Minibinder variants against a YqcC family protein

The target is a YqcC family protein from Paraglaciecola sp.

Target sequence: MVFLQLKLELDCKAFKSLVSIQLKQIFKLLIMPCRYKEVEVLLKKLEKQMTLALLWSDAHPSDVDLNSQAPFACDKIPFEHWLQFIFIPKMTMVVNSRNSLPQNLVLMPMAEQSFLGRSHLSKVLLVIAEIDRWFECFSRESRV

Starting binder sequence: MSEAERRERLARALRERLERARERRARERGLAPSTEEERFWESSGGHGLTREDQREAFRRLAA

A model of the two together, with the target as the first chain:
């Protein structure tokens, strides 16, 4: 009993290690297209919730304002315009081109501050939290 | 304080923290080339601004 149980435990550890290596390689080859699809879904959710909350603007900011070099263009445009006219289009281009996704993306503190006192935007904040969680997991995976 | 003044102070606070993050990465990575995507995210996207960096910038505005 003890000998057989120890032998099974050793074989199980070796098998799990080999399977883990193969699953990581398969994950990278087969799952990265799914990762881009997941980002696409999140971007569509964000646009939908911004539209429902009446944040989606028909008025395009000037080129000068869109070329701000400040983080989130926070010196020139409100955060919701950065999301609509800079973030979503740029991330859509990254997804469509299969370009490298950003590391260390964090949107939630800026969103919370920008939407302070605007409780009708709670569903928009929920999607932004989903985006932050997704990128946190992605960044952790990519460091491996 | 006017809204324009608030925006400018926030931008300055975030830029200061972003520059510290860039210097830290440069020391750790050496002179690695930046892609067009990395350059965008390092500026408008706030790459390297942690959750705490952003909250600290807002705390400085409230003081």
């Amino acid at each position: 009993m003890v000998f057989l149980q120890l032998k099974l435990e050793l074989d199980c550890k070796a098998f799990k290690s080999l399977v883990s290596i193969q699953l990581k390689q398969i994950f990278k080859l087969l799952i990265m297209p799914c990762r881009y699809k997941e980002v696409e879904v999140l971007l569509k959710k964000l646009e939908k919730q911004m539209t429902l909350a009446l944040l989606w603007s028909d008025a395009h900011p000037s080129d000068v304002d869109l070329n701000s070099q400040a983080p989130f263009a926070c010196d020139k445009i409100p955060f919701e315009h950065w999301l609509q006219f800079i973030f979503i289009p740029k991330m859509t281009m990254v997804v469509n081109s299969r370009n490298s996704l950003p590391q260390n993306l964090v949107l939630m503190p800026m969103a919370e501050q920008s939407f302070l006192g605007r409780s009708h935007l709670s569903k928009v904040l929920l999607v932004i939290a989903e985006i932050d969680r997704w990128f946190e997991c992605f960044s952790r995976e990519s460091r491996v | 304080m006017s809204e324009a003044e608030r925006r400018e102070r926030l931008a300055r606070a975030l830029r200061e923290r972003l520059e510290r993050a860039r210097e830290r990465r440069a020391r750790e990575r050496g002179l690695a080339p930046s892609t067009e995507e990395e350059r965008f995210w390092e500026s408008s996207g706030g790459h390297g601004l942690t959750r705490e960096d952003q909250r600290e910038a807002f705390r400085r505005l409230a003081a």

All structures and binding outcomes described here are computed predictions, not measurements.

The first candidate carries E37→I and G45→V. Binder E37, in helix 2, forms a salt bridge with target K90 and a hydrogen bond to N99, while the binder's loop residue G45 only grazes target F72, W82 and L105. The model says the pair leaves binding about the same, so the starting design stays. I37 meets target V94, and V45 meets target W82 and L105. The added nonpolar contact may just offset the lost polar bonds.

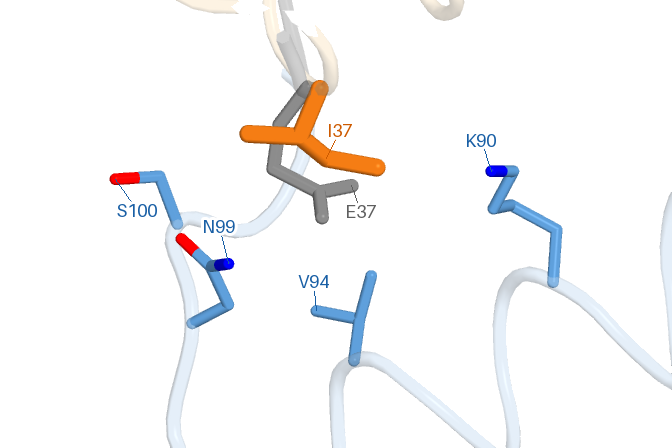
Binder E37→I, with the old side chain gray, the new one orange, and target K90, V94, N99 and S100 blue. These views use one predicted model apiece and draw its polar contacts as dashes; only those that persist from model to model count as bonds in the text.

In the binder's loop, H47→P replaces a histidine that lies against target Q103 and N104 and hydrogen bonds to the Q103 backbone. With this mutation, binding is expected to increase greatly, and the candidate becomes the best design so far. P47 rests on target P102 and L105, which suggests that a nonpolar side chain suits this patch better than histidine.

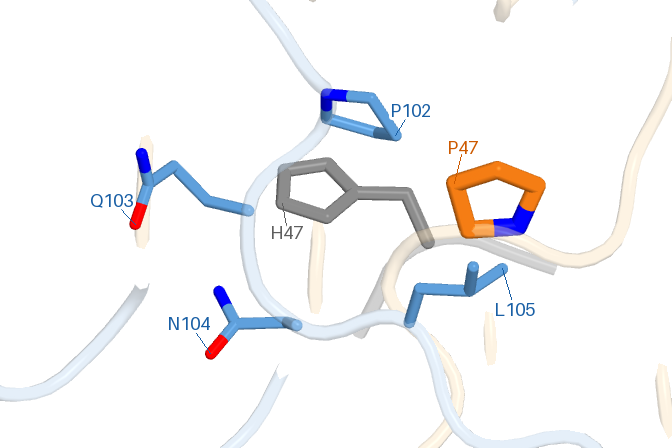
Binder H47→P beside target P102, Q103, N104 and L105.

L10→S and R51→K are tried together. Binder L10, in helix 1, touches target C74. Binder R51, in helix 3, lies along target V106 and P109 and forms a salt bridge with D132. The predicted verdict is strongly detrimental. The binder can no longer be placed reliably. Lost hydrophobic contact or lysine's shorter reach could be responsible.

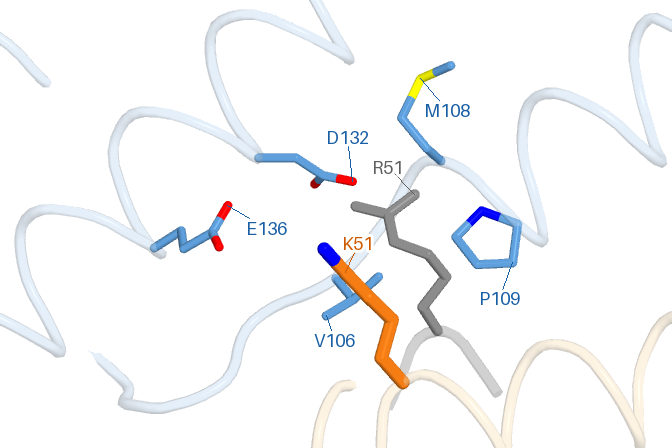
Binder R51→K near target V106, P109 and D132.

A11→W and L14→V change helix 1, where A11 sits against target D75 and L14 against target P71. The model says the pair greatly weakens the interface. W11 reaches target C74, but V14 makes no lasting contact. Tryptophan may be too bulky for its place, valine too short, or both.

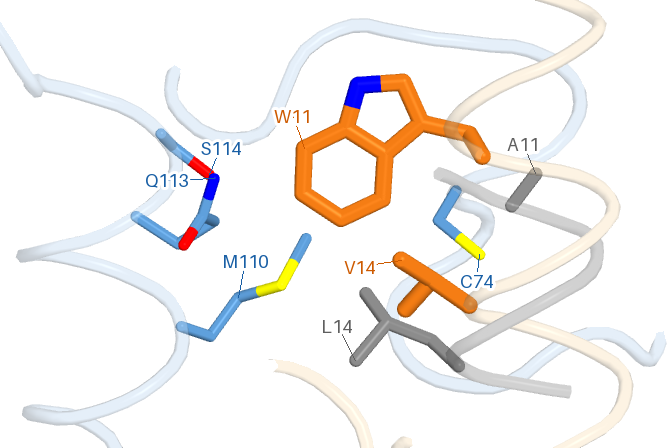
Binder A11→W and L14→V with target C74, M110 and Q113, the old binder laid onto the new pose.

E36→I and F58→R replace a helix 2 glutamate touching target N99 and a helix 3 ring resting on target M110 and Q113. Once both are in place, binding is expected to fall far below that of the best design so far. No dependable binding arrangement emerges. A charge probably sits poorly against the target's methionine, though E36→I may contribute.

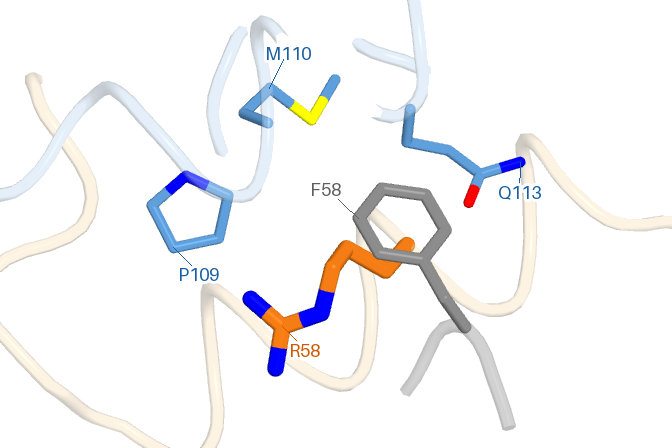
Binder F58→R near target P109, M110 and Q113.

The next candidate combines R15→Y and S44→Q. Binder R15, in helix 1, touches target A70, and binder S44, in helix 2, hydrogen bonds with target W82 and K90. The computed verdict is strongly detrimental. Y15 meets target P71, and Q44 hydrogen bonds to target W82 and the F72 backbone. These plausible contacts do not explain the drop, although binder R7 and F40 lose hydrogen bonds elsewhere.

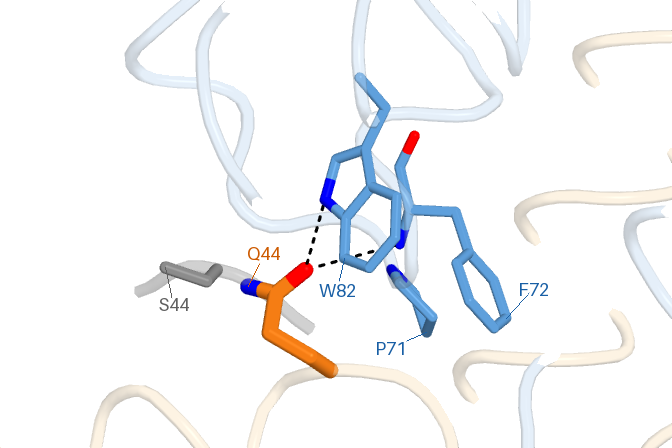
Binder S44→Q with target P71, F72 and W82, the old binder laid onto the new pose.

L10→R alone changes the binder leucine that leans on target C74. The model says this greatly weakens the interface, and it finds no clear placement for the binder. Together with the serine variant, this suggests that position 10 needs a hydrophobic side chain.

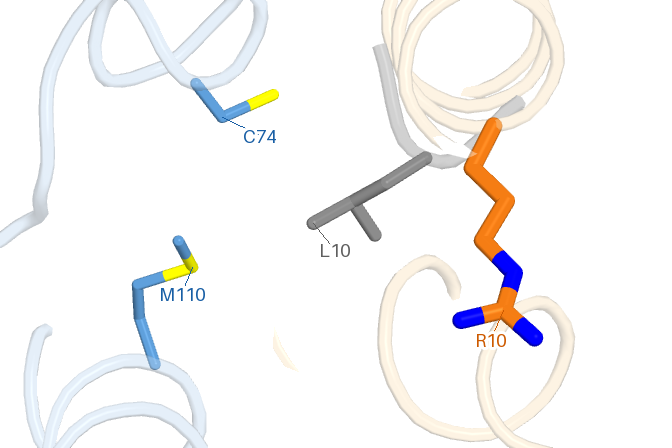
Binder L10→R with target C74 and M110, the variant laid onto the earlier design's pose.

L49→Y alters a binder loop residue nestled against target P71. With tyrosine here, binding is expected to decrease sharply. Y49 only brushes that proline, and the binder shifts on the target. The larger, flat ring probably cannot fit where leucine does.

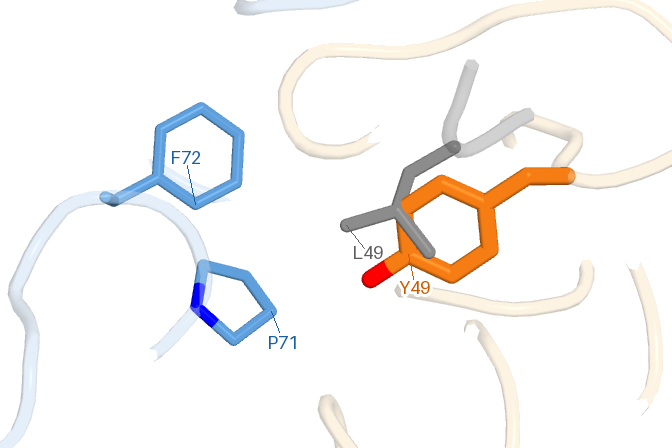
Binder L49→Y beside target P71 and F72.

E8→S removes a negative charge on helix 1 that lies close to the target's negative D75. The predicted verdict is detrimental. S8 has no consistent target contact, and binder G48 loses a backbone hydrogen bond to target N104. Relieving repulsion would ordinarily help, so the local contacts do not explain this. Serine's weaker preference for helices is one possibility.

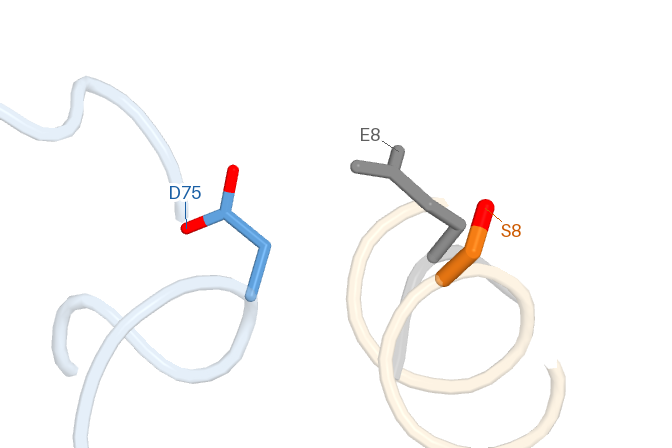
Binder E8→S near target D75.

A13→L and R15→E both fall in helix 1, where A13 makes no regular target contact and R15 touches target A70. The model says the pair strengthens the interface, and both join H47→P in the best design so far. L13 stays clear of the target, while E15 lies against target P71. Binder F40, W41 and S44 gain contacts with target I86, L105 and W82 respectively, as some other contacts go. The binder may sit better overall, but neither mutation can be credited alone.

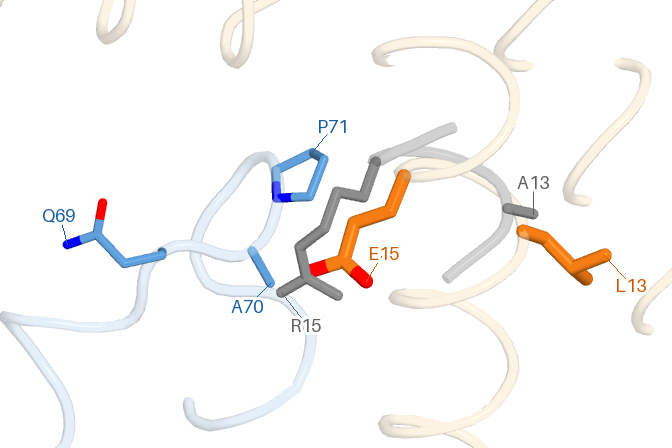
Binder R15→E and A13→L with target Q69, A70 and P71.

A11→M enlarges the binder alanine that faces target D75. Once methionine is there, binding is expected to decrease relative to the best design so far. M11 touches target A70, C74 and D75, so wider contact is no guarantee of improvement. As with tryptophan, the likely reading is that this spot favors a small residue.

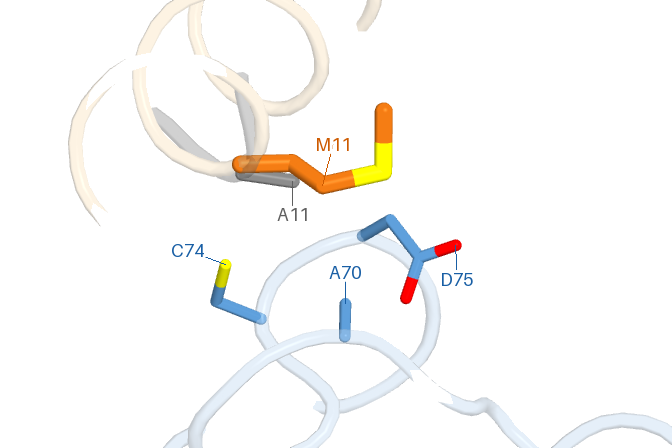
Binder A11→M beside target A70, C74 and D75.

R6→W and G45→I alter two lightly engaged binder positions. R6, in helix 1, skims target Q113, and G45 skims target F72, N104 and V106. The computed verdict is strongly detrimental. W6 finds no stable partner, while I45 presses against target F72, W82 and L105, and the contacts just gained by binder F40, W41 and S44 disappear. Isoleucine may crowd helix 2, but valine appears tolerated in the first candidate, and R6→W could share the blame.

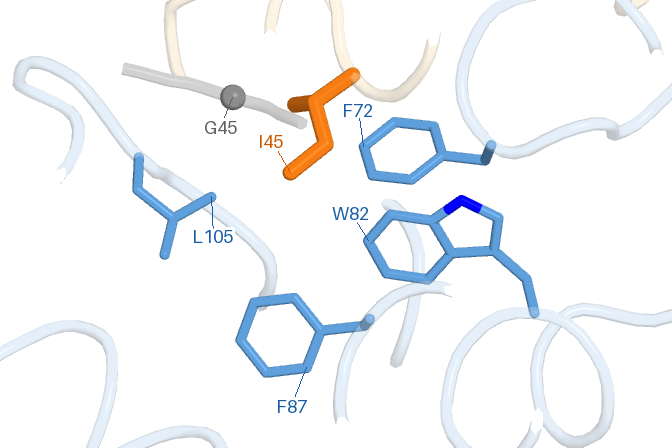
Binder G45→I with target F72, W82, F87 and L105, the old binder laid onto the new pose.

L14→H and F58→K replace the binder leucine on target P71 and the phenylalanine on target M110 and Q113. The model says they weaken the interface severely, leaving the binder's position uncertain. Each puts a polar group in place of a hydrophobic contact, and either could account for the loss.

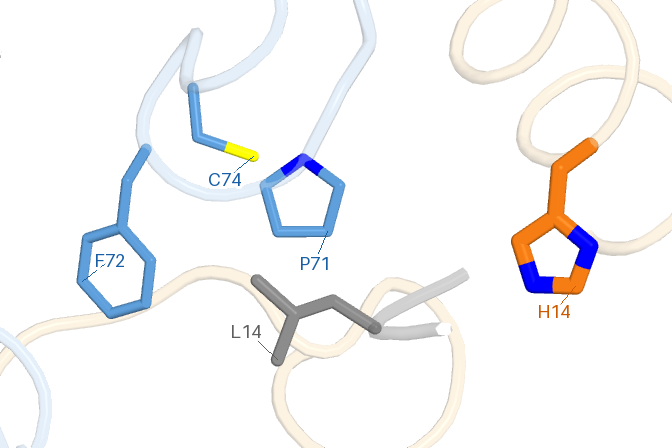
Binder L14→H with target P71, F72 and C74, the variant laid onto the earlier design's pose.

P47→L changes the binder's loop proline, which in the best design so far only grazes target Q103 and N104. With leucine, binding is expected to stay about level, so proline is kept. L47 contacts target Q103 and L105. The advantage over histidine may therefore owe more to nonpolar character than to proline's rigidity.

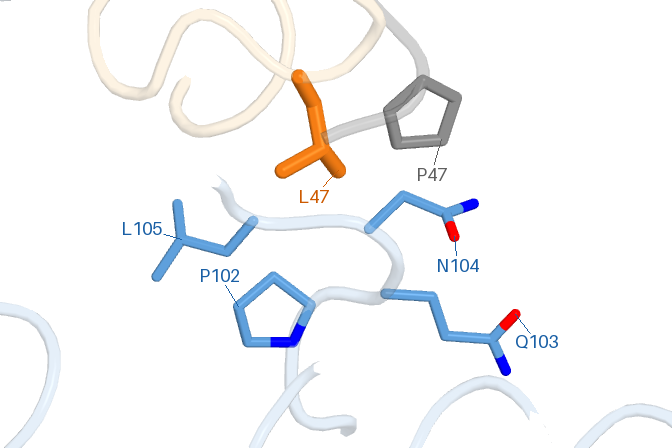
Binder P47→L with target P102, Q103, N104 and L105, the old binder laid onto the new pose.

L49→Y is next paired with F58→L, changing the binder's contacts with target P71 and with target M110 and Q113. The predicted verdict is strongly detrimental. Y49 again scarcely meets P71, while L58 keeps the phenylalanine's partners and adds target P109. The tyrosine is costly on its own, so this says little about leucine at 58.

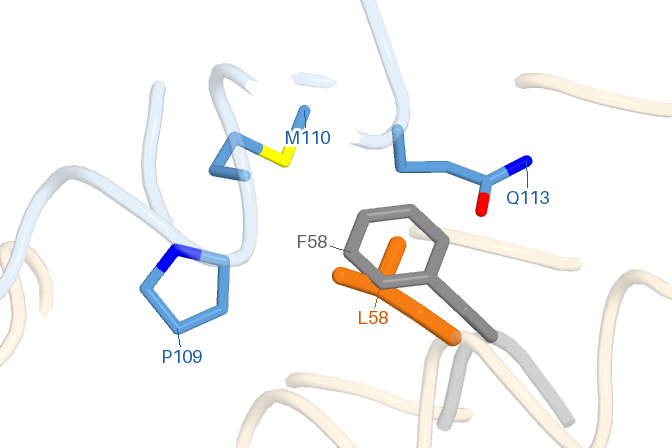
Binder F58→L beside target P109, M110 and Q113.

E37→D and F58→D replace a binder glutamate now just brushing target V94 and the ring on target M110 and Q113. The model says the pair greatly weakens the interface. D37 hardly reaches target N99, and D58 keeps target Q113 but loses M110. Losing hydrophobic cover on that methionine is a likely cause, though it is not isolated.

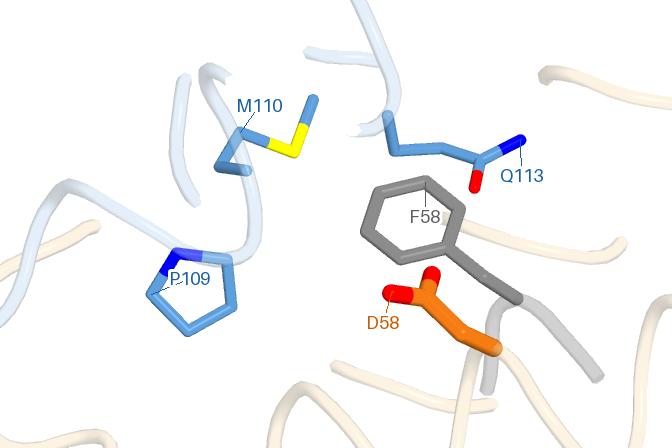
Binder F58→D beside target P109, M110 and Q113.

Another candidate carries G46→N and Q54→Y. Binder G46, in the loop, shares a backbone hydrogen bond with target N104. Binder Q54, in helix 3, lies against target F72 and P109 and hydrogen bonds to the backbone of V106 and M110. Once both are replaced, binding is expected to decrease steeply. The model settles on no trustworthy complex. Tyrosine probably cannot reproduce glutamine's bonds, and the loop may need glycine's flexibility.

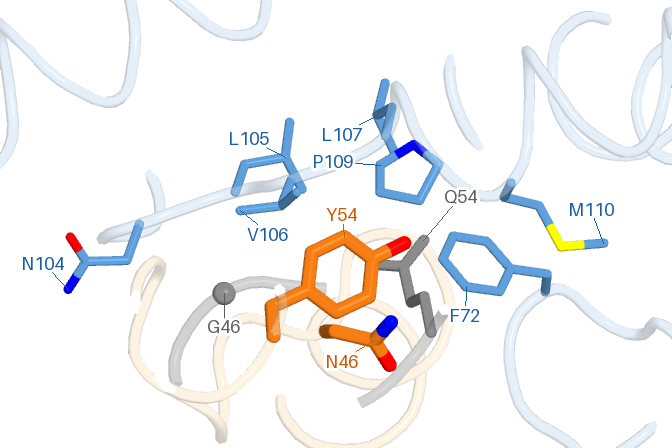
Binder Q54→Y and G46→N with target F72, N104, V106, P109 and M110, the variant laid onto the earlier design's pose.

The best design overall carries A13→L, R15→E and H47→P. It is predicted to bind far better than the starting design, and its interface is modelled with confidence.

Final binder sequence: MSEAERRERLARLLEERLERARERRARERGLAPSTEEERFWESSGGPGLTREDQREAFRRLAA

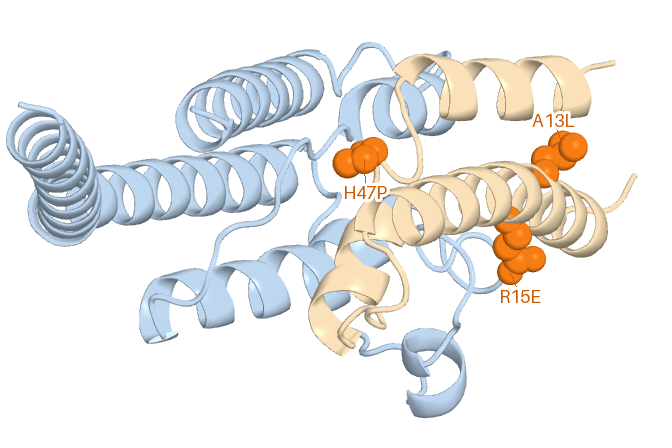
The final complex, with the target pale blue, the binder pale orange and the side chains that differ from the start as orange spheres.

The predictions favor a binder with well-fitted hydrophobic side chains: L10 on target C74, L14 and L49 on target P71, and F58 on target M110 and Q113. Single mutations support this at 10 and 49, while the evidence at 14 and 58 comes from pairs. Binder F40 and W41, never varied, cover the target surface around I86, F87, K90 and M91. At binder position 47, proline or leucine is favored over histidine.

The favored design also keeps hydrogen bonds from binder R7, G46 and Q54 to the target's backbone, and binder R51 along target V106 and P109. It has small residues at 11 and 44, retains E8 despite the nearby like charge, and takes L13 and E15 as a pair. The predictions argue against polar or charged replacements at binder positions 10, 14 and 58, bulk at 11, and tyrosine at 49.